Side-chain replacements in a nanobody designed against a cupin

The target is a cupin from Thioflexithrix psekupsensis, or possibly one domain of it: MLLVKGNLFDTPSIPSASEHFEVLLQESGGQIERIISHHYASPPDFWYDSPQSEWVVLLRGQAALEFTDNTNTETILLNSGDYCRIAPRQRHRIAWTAENTLWLAVHFAESSPCD

The starting binder is this nanobody, numbered sequentially along its chain: QVQLQESGGGLVQPGGSLRLSCAASGLTSSINAIGWFRQAPGKEREFVAMISLSDGSTDYADSVKGRFTISRDNGKNTVYLQMDSLKPEDTAVYYCAAAPKELTHPGYLSRYGSWGQGTQVTVSS

Modelled complex:
């Protein structure tokens, strides 16, 4: 049986200062998405703080992520091949990306039987 | 800083109504949507409703269509979730959150940030 095949590097053109998100797989308990960023930064003082955990790898380009716990803010530079794990509720934002930045992100929901 | 605070939760009988409020501060023109989510004990946080701040369009989870209505005030500072015909299965902590972009897939948690603290809704006899 022929399975669906794709190539992450086959990317559409998108406007500058923007991102494009594509869900590649959605299953119970998680999702995989491709993200394309061109000279993008998160809005001022906006922070992501998802209840899901995330593993994200930068496949092309360069980016800086900011992480904070309300006491300290840390900036992490990512080059091609770098990955990081973002814990549930960990506040983060995109400080900047280079042009044609390509990410693969995997999100995991907590699968605890209760609370 | 973008900050959201939910209110309006409480105890209500089946078939009853509640209106939740999401008070927002620090919204900029780069914040384009507010969503409501809910989480029952032992379950994943699930999408309830979304309103676009740019054009006012809305989207709803199938389980609440026709019973819940999302709206916002004239000043863009408060988003409401009117919940009618409430059922025991609607019992959950309800959260609001902001998204920086127009959403084609409003149910994806990863697109939202600045989550509120939550407000409890309990539907029981």
């Amino acid at each position: 049986m022929l399975l669906v095949k794709g190539n992450l590097f086959d990317t559409p053109s998108i406007p500058s200062a923007s991102e494009h998100f594509e869900v590649l797989l959605q299953e119970s308990g998680g999702q995989i998405e491709r993200i394309i960023s061109h000279h993008y930064a998160s809005p001022p003082d906006f922070w992501y703080d998802s209840p899901q955990s995330e593993w994200v790898v930068l496949l092309r380009g360069q980016a800086a992520l900011e992480f904070t716990d309300n006491t300290n803010t840390e900036t992490i530079l990512l080059n091609s091949g770098d990955y990081c794990r973002i814990a549930p509720r960990q506040r983060h934002r995109i400080a900047w990306t280079a042009e044609n930045t390509l990410w693969l992100a995997v999100h995991f929901a907590e699968s605890s039987p209760c609370d | 800083q973008v900050q959201l605070q939910e209110s309006g939760g409480g105890l209500v009988q089946p078939g009853g109504s509640l209106r939740l409020s999401c008070a927002a501060s620090g919204l900029t023109s780069s914040i384009n949507a507010i969503g409501w989510f809910r989480q029952a004990p032992g379950k994943e946080r699930e999408f309830v409703a979304m309103i676009s701040l740019s054009d006012g369009s809305t989207d709803y989870a199938d389980s609440v269509k026709g019973r819940f209505t999302i709206s916002r005030d004239n000043g863009k500072n408060t988003v409401y979730l009117q919940m009618d015909s409430l059922k025991p299965e609607d019992t959950a902590v309800y959260y609001c959150a902001a998204a920086p972009k127009e959403l084609t897939h409003p149910g994806y948690l990863s697109r939202y940030g600045s989550w509120g603290q939550g407000t409890q809704v309990t539907v029981s006899s």

Every structure and binding outcome here comes from prediction, and none has been measured.

Would Y112P hurt how this binder sticks to the target? Yes, it is predicted to hurt badly. Y112, in the binder's CDR3 loop, only grazes target F46, Y48 and D49, yet with proline there no reliable complex emerges. Proline restricts the backbone and may disturb the loop's shape. The starting design remains the template, the best design so far, on which each trial is built and against which it is judged.

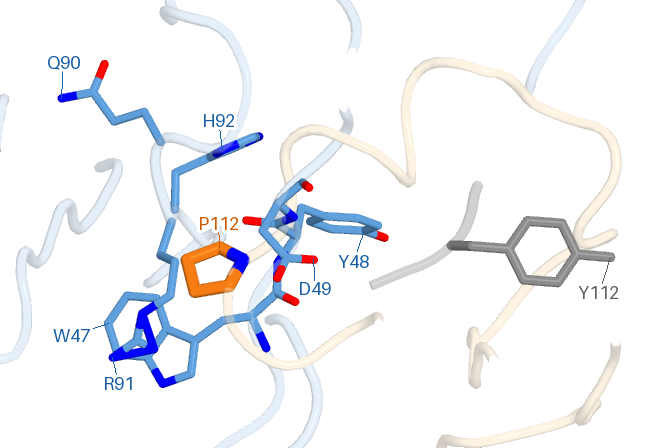
Y112P laid onto the template's pose near target W47, Y48 and D49, with the old side chain gray, the new one orange and target residues blue. Throughout, dashed lines are the polar contacts of just the one model drawn; the discussion ignores those that don't recur across predictions.

If K101Y were made, would binding to the target suffer? Yes, predicted binding would suffer greatly. K101 in CDR3 has only glancing contact with target S18 and E19, and the tyrosine variant cannot be placed on the target with confidence. A flexible, positive side chain gives way to a bulky ring, but such faint contacts do not explain the size of the loss.

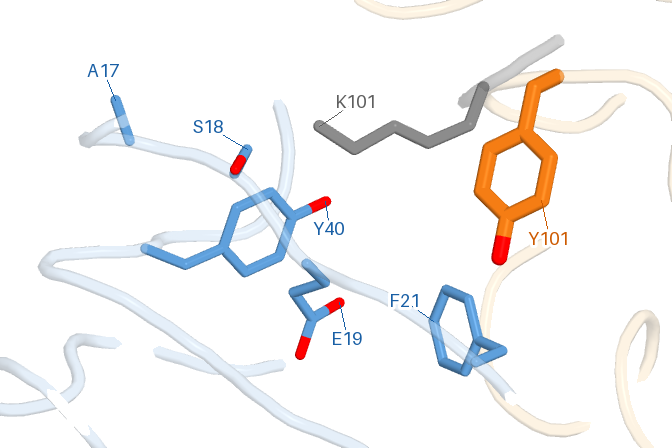
K101Y laid onto the template's pose near target S18, E19, F21 and Y40.

Does Y112A make a better binder, a worse binder or an equivalent one? A worse binder, by prediction. Alanine removes the CDR3 ring at a position that brushes target F46, Y48 and D49, and the binding arrangement becomes uncertain. Since alanine lacks proline's backbone restriction, this trial suggests that the tyrosine side chain itself matters.

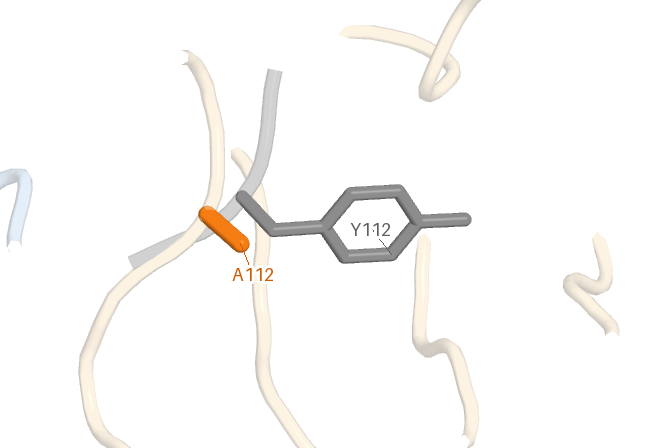
Y112A, with no target residue near enough to be drawn.

If S114H were the only difference from the template, would binding remain the same? No, it is expected to increase. S114, at the end of CDR3, uses its backbone to hydrogen-bond with target D49 and the backbone of target W47. Histidine keeps those bonds, while its ring rests against target F46 and W47 and adds a hydrogen bond to the W47 backbone. A ring that is both flat and polar plausibly suits this aromatic loop.

Elsewhere, binder S30 trades its contact with target P43 for a hydrogen bond to the P44 backbone, and binder E44 gains a hydrogen bond to target S28. Binder I31 leaves target F46, and binder R45 moves away from the similarly charged target R89. S114H is carried forward in the template.

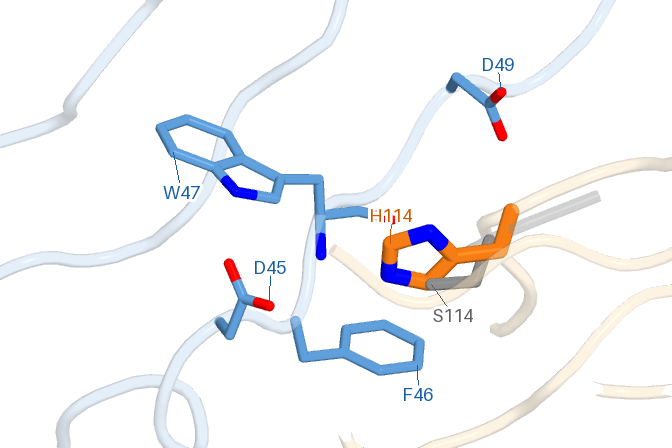
S114H beside target D45, F46, W47 and D49.

Would you keep the Y108F variant or drop it? Keep it; predicted binding improves. This CDR3 ring lies against target V23, Q26 and Q31 with or without its hydroxyl. Binder H105 now meets target V23 and binder I31 returns to target F46, although binder R45 is again near target R89. Hydrogen bonds disappear between binder E44 and target S28, binder S110 and target E33, and the backbones of binder H114 and target W47. Better nonpolar packing may outweigh these losses. The template now carries S114H and Y108F.

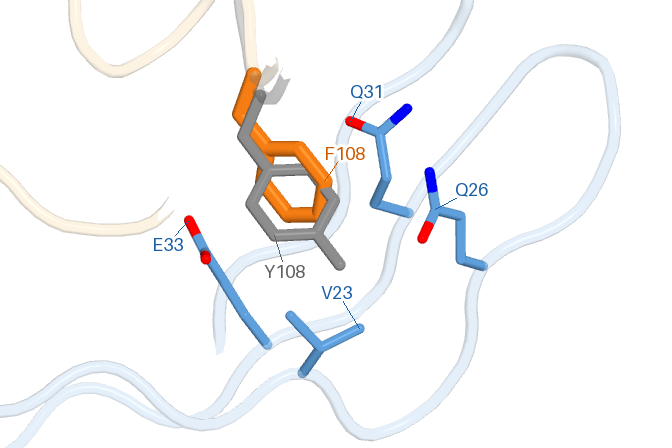
Y108F beside target V23, Q26, Q31 and E33.

Plainly, does A99I help or harm binding? It harms predicted binding severely. A99 in CDR3 just reaches target F46, and with isoleucine the binder finds no dependable position. Although a larger nonpolar group can suit an aromatic neighbor, there may be no room for a branched side chain at the base of this loop.

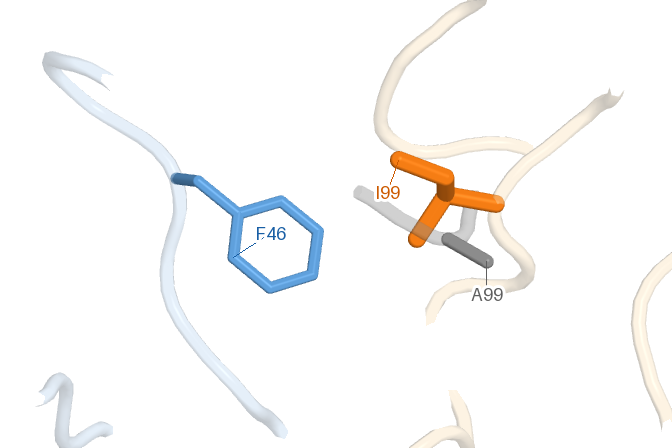
A99I beside target F46.

Would T104P hurt the binder's hold on the target? Yes, it is predicted to hurt a great deal. T104 in CDR3 skims target F21, and proline makes fuller contact with that ring. However, binder Q1 takes the place of binder L27 against target D45, and binder S30 loses its hydrogen bond to the target P44 backbone. A stiffened CDR3 may gain local contact at the expense of the wider fit.

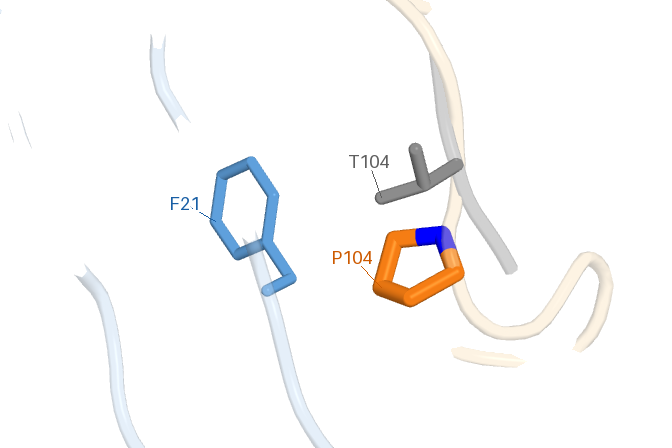
T104P beside target F21.

If L109E were made, would binding suffer? Yes, modelled binding would fall sharply. L109 in CDR3 sits against target P51 and Q52, and glutamate keeps both contacts while adding a hydrogen bond to Q52. Binder L27 leaves target D45, binder S30 loses its bond to target P44, and the bond between binder W115 and target D49 is rearranged. The new hydrogen bond probably cannot repay the cost of putting a charge where leucine lies against proline.

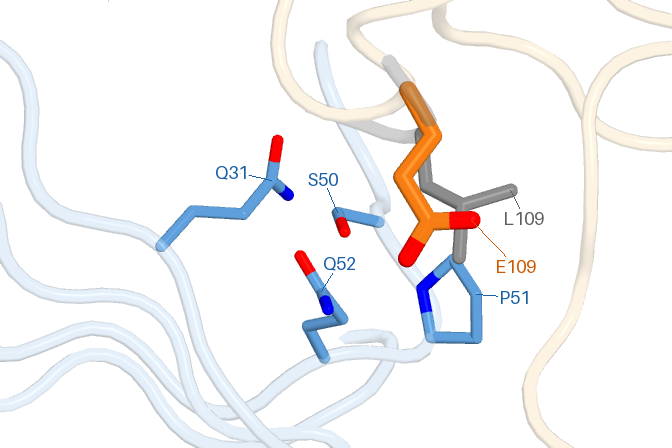
L109E beside target Q31, S50, P51 and Q52.

Is the L109F variant a better binder, a worse one or equivalent? A worse one, in the prediction. Phenylalanine meets target P51 and Q52 as leucine does, but W115 in the binder's framework loses its hydrogen bond to the backbone of target D49. Being nonpolar seems insufficient here, and leucine's smaller, branched shape may fit better than a flat ring.

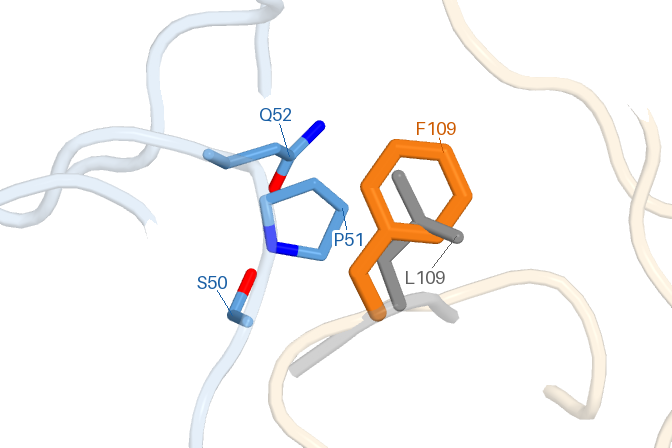
L109F beside target S50, P51 and Q52.

With R111F as the only change to the template, would binding stay the same? No, it is predicted to drop steeply. R111 in CDR3 lies against target F21 and forms a salt bridge with target E33. Phenylalanine preserves the F21 contact but cannot pair with the charge, a likely cause of the decline. Binder S110 picks up a hydrogen bond to target E33, while binder S30 and W115 lose theirs to the target backbone at P44 and D49.

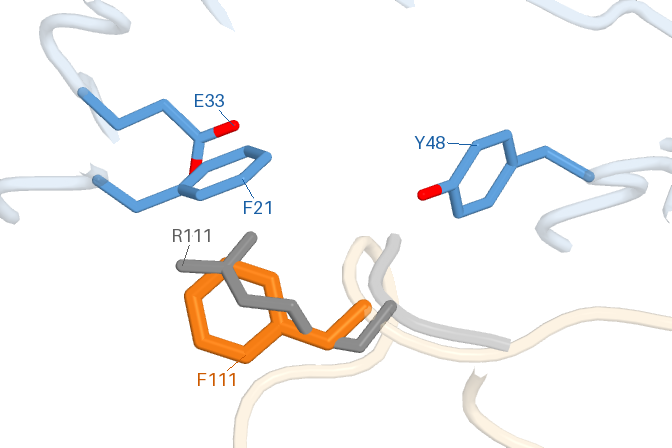
R111F beside target F21, E33 and Y48.

Should the Y112N variant be kept or dropped? Drop it; computed binding suffers heavily. In the present template, binder Y112 lightly touches target F46, Y48, D49 and S50, and with asparagine no trustworthy complex is found. A small polar group evidently cannot stand in for tyrosine, whose role may be to support the shape of CDR3.

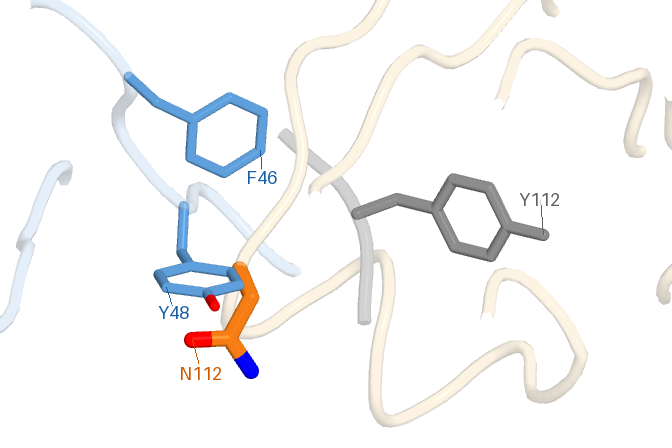
Y112N laid onto the template's pose near target F46 and Y48.

Does P100T help or harm the binder? It harms it, with a large predicted loss of binding. P100 in CDR3 nestles against target P43, F46 and Y48, whereas the threonine variant has no well-defined placement. Proline offers a compact nonpolar ring to these neighbors and also stiffens the backbone, so threonine may give up both advantages at once.

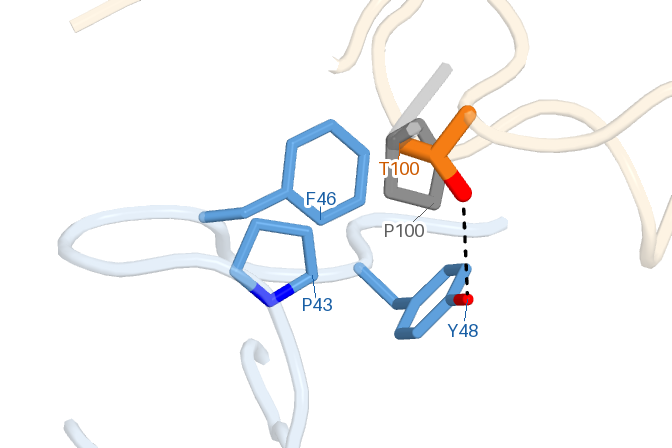
P100T beside target P43, F46 and Y48.

Would T104Y hurt how the binder sticks? Yes, it is expected to hurt considerably. Threonine's light touch on target F21 gives way to no consistent target contact at all, and binder L27 comes away from target P44. Putting one aromatic ring near another does not ensure that they stack. Together with T104P, this suggests that the loop's fit depends on threonine in a way its direct contact does not reveal.

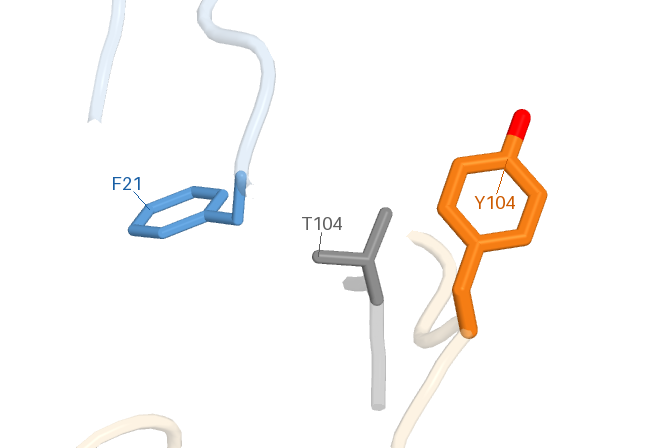
T104Y beside target F21.

If Y112W were made, would binding to the target suffer? Yes, and by a wide margin in the model. Where tyrosine makes only faint contact, W112 forms a hydrogen bond from backbone to backbone with target D49, and binder L103 settles against target F21 and Y48. In CDR1, however, binder L27 loses target P44 and D45, and binder S30 loses its bond to P44. Tryptophan may reshape CDR3 enough to unseat CDR1.

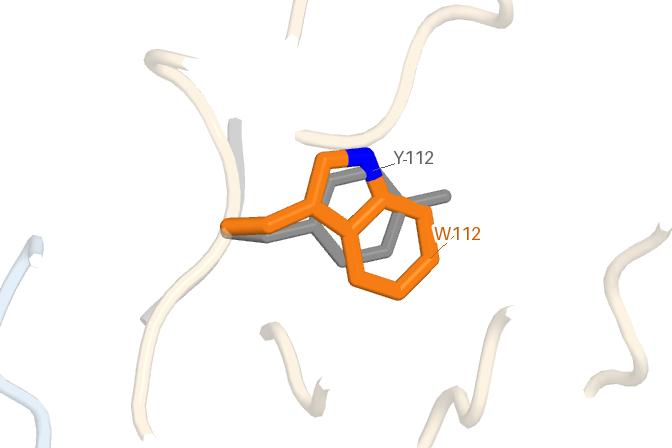
Y112W, with no target residue within drawing distance.

How does R111W rate: better binder, worse binder or equivalent? A much worse binder, as computed. Tryptophan keeps the contact with target F21 and reaches target V23, but it offers target E33 a hydrogen bond in place of the salt bridge. Binder F108 gains target H107, while binder L27 loses target P44 and D45 and binder S30 loses its bond to P44. Both aromatic replacements at this position point to the value of arginine's charge.

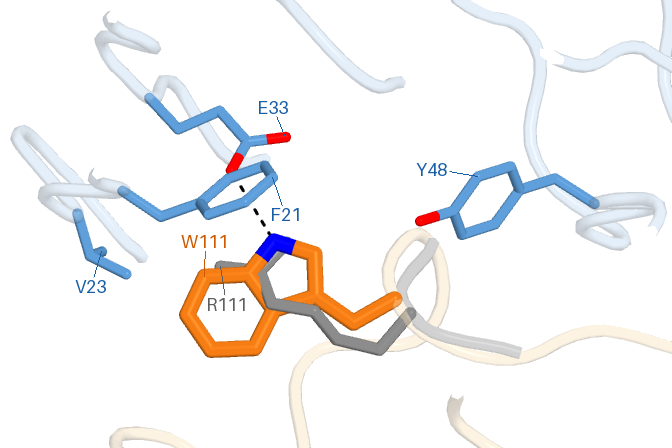
R111W beside target F21, V23, E33 and Y48.

If L27F were the only difference from the template, would binding remain the same? Yes, it is predicted to stay about the same. Leucine and phenylalanine at this CDR1 position both lean on target P44 and D45, and no other contacts change. This patch appears to accept either nonpolar shape. With no clear gain, the template retains L27.

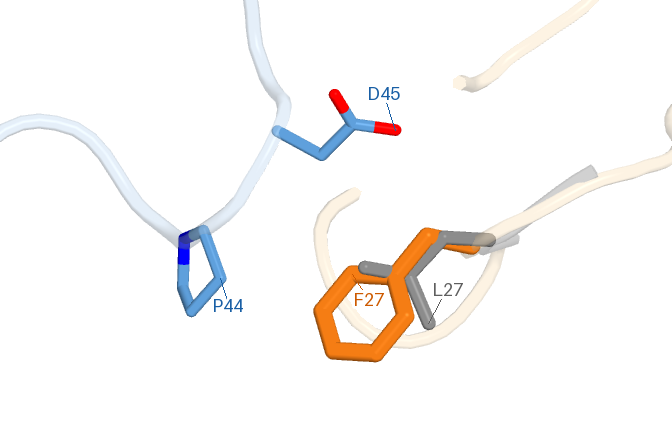
L27F beside target P44 and D45.

Would you keep G113M or drop it? Drop it; predicted binding is far weaker. G113 in CDR3 passes lightly along target F46, W47, Y48 and D49, and the methionine variant yields no convincing bound structure. Having no side chain may let glycine lie close to this loop, or adopt a backbone shape that methionine resists.

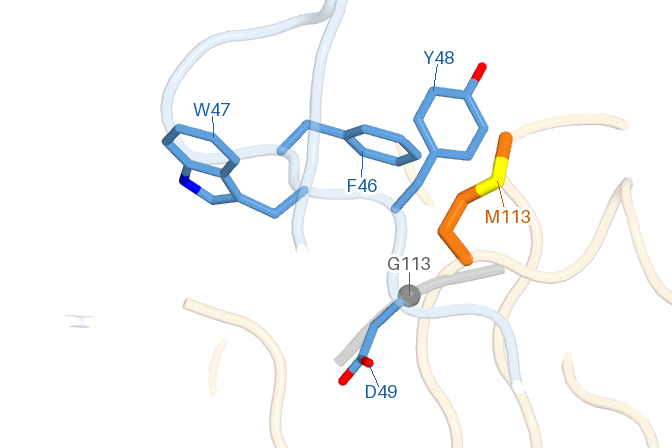
G113M beside target F46, W47, Y48 and D49.

Put simply, does L109W help or harm binding? It is predicted to do great harm. Leucine fits against target P51 and Q52, but with tryptophan the binder's position can no longer be established. The penalty grows from phenylalanine to the larger tryptophan, which suggests limited room at this spot.

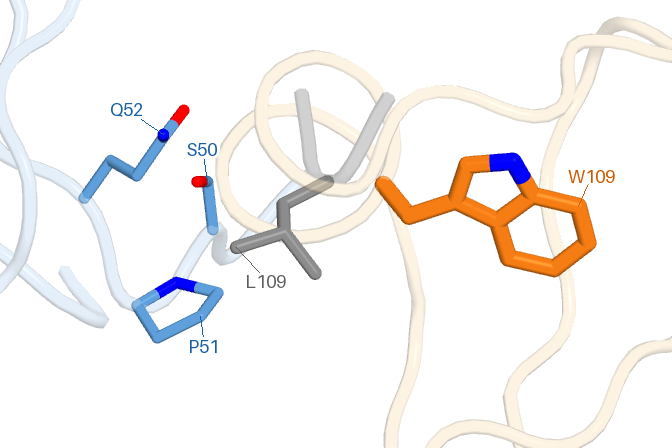
L109W laid onto the template's pose near target S50, P51 and Q52.

Would S110Y hurt how this binder holds the target? Yes, it is predicted to hurt. S110 in CDR3 rests on target H107. Tyrosine keeps that contact and extends to target Q31 and E33, but binder H105 comes off target V23. The larger ring touches more of the target, yet it may shift the neighboring part of the loop.

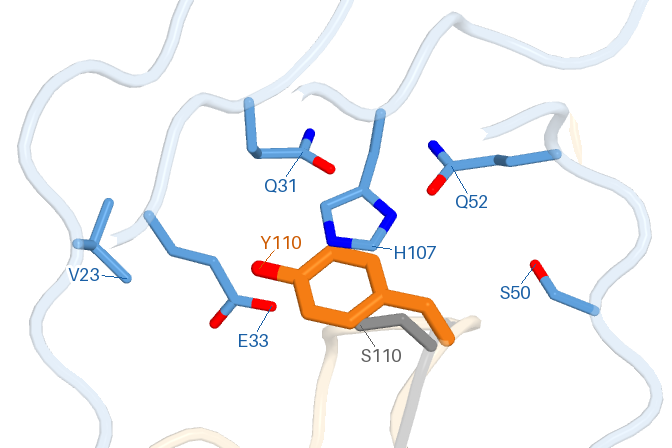
S110Y beside target V23, Q31, E33, Q52 and H107.

Which design comes out best overall? It is the template carrying S114H and Y108F, predicted to bind far better than the starting design, with moderate confidence in its modelled interface.

Its sequence is: QVQLQESGGGLVQPGGSLRLSCAASGLTSSINAIGWFRQAPGKEREFVAMISLSDGSTDYADSVKGRFTISRDNGKNTVYLQMDSLKPEDTAVYYCAAAPKELTHPGFLSRYGHWGQGTQVTVSS

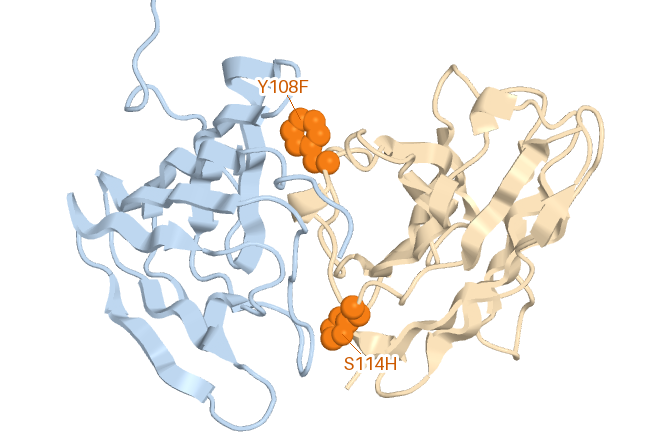
The whole final complex, with the target pale blue, the binder pale orange and the side chains from Y108F and S114H as orange spheres.

What does this target want from a binder? The predictions favor an interface carried mainly by CDR3. Along the target loop from P43 to Q52, they favor proline at binder position 100 against target P43, F46 and Y48, and histidine at 114 to lie against target F46 and W47 while hydrogen-bonding to the backbone. At binder position 109, facing target P51 and Q52, they prefer a medium-sized nonpolar leucine. Binder S30, I31 and W115 support this side of the interface, along with either leucine or phenylalanine at 27.

On the target's strands, the predictions favor phenylalanine over tyrosine at binder position 108, against target V23, Q26 and Q31. They also favor a small serine at 110 beside target H107, and a positive arginine at 111 that both rests on target F21 and pairs with target E33.

They argue against extra bulk at binder positions 99, 109, 110 and 113, a negative charge at 109, and trading the charge at 111 for a ring. They also favor leaving binder K101, T104 and Y112 alone. These residues scarcely touch the target, yet every replacement tried there lowers predicted binding, even when it adds a contact.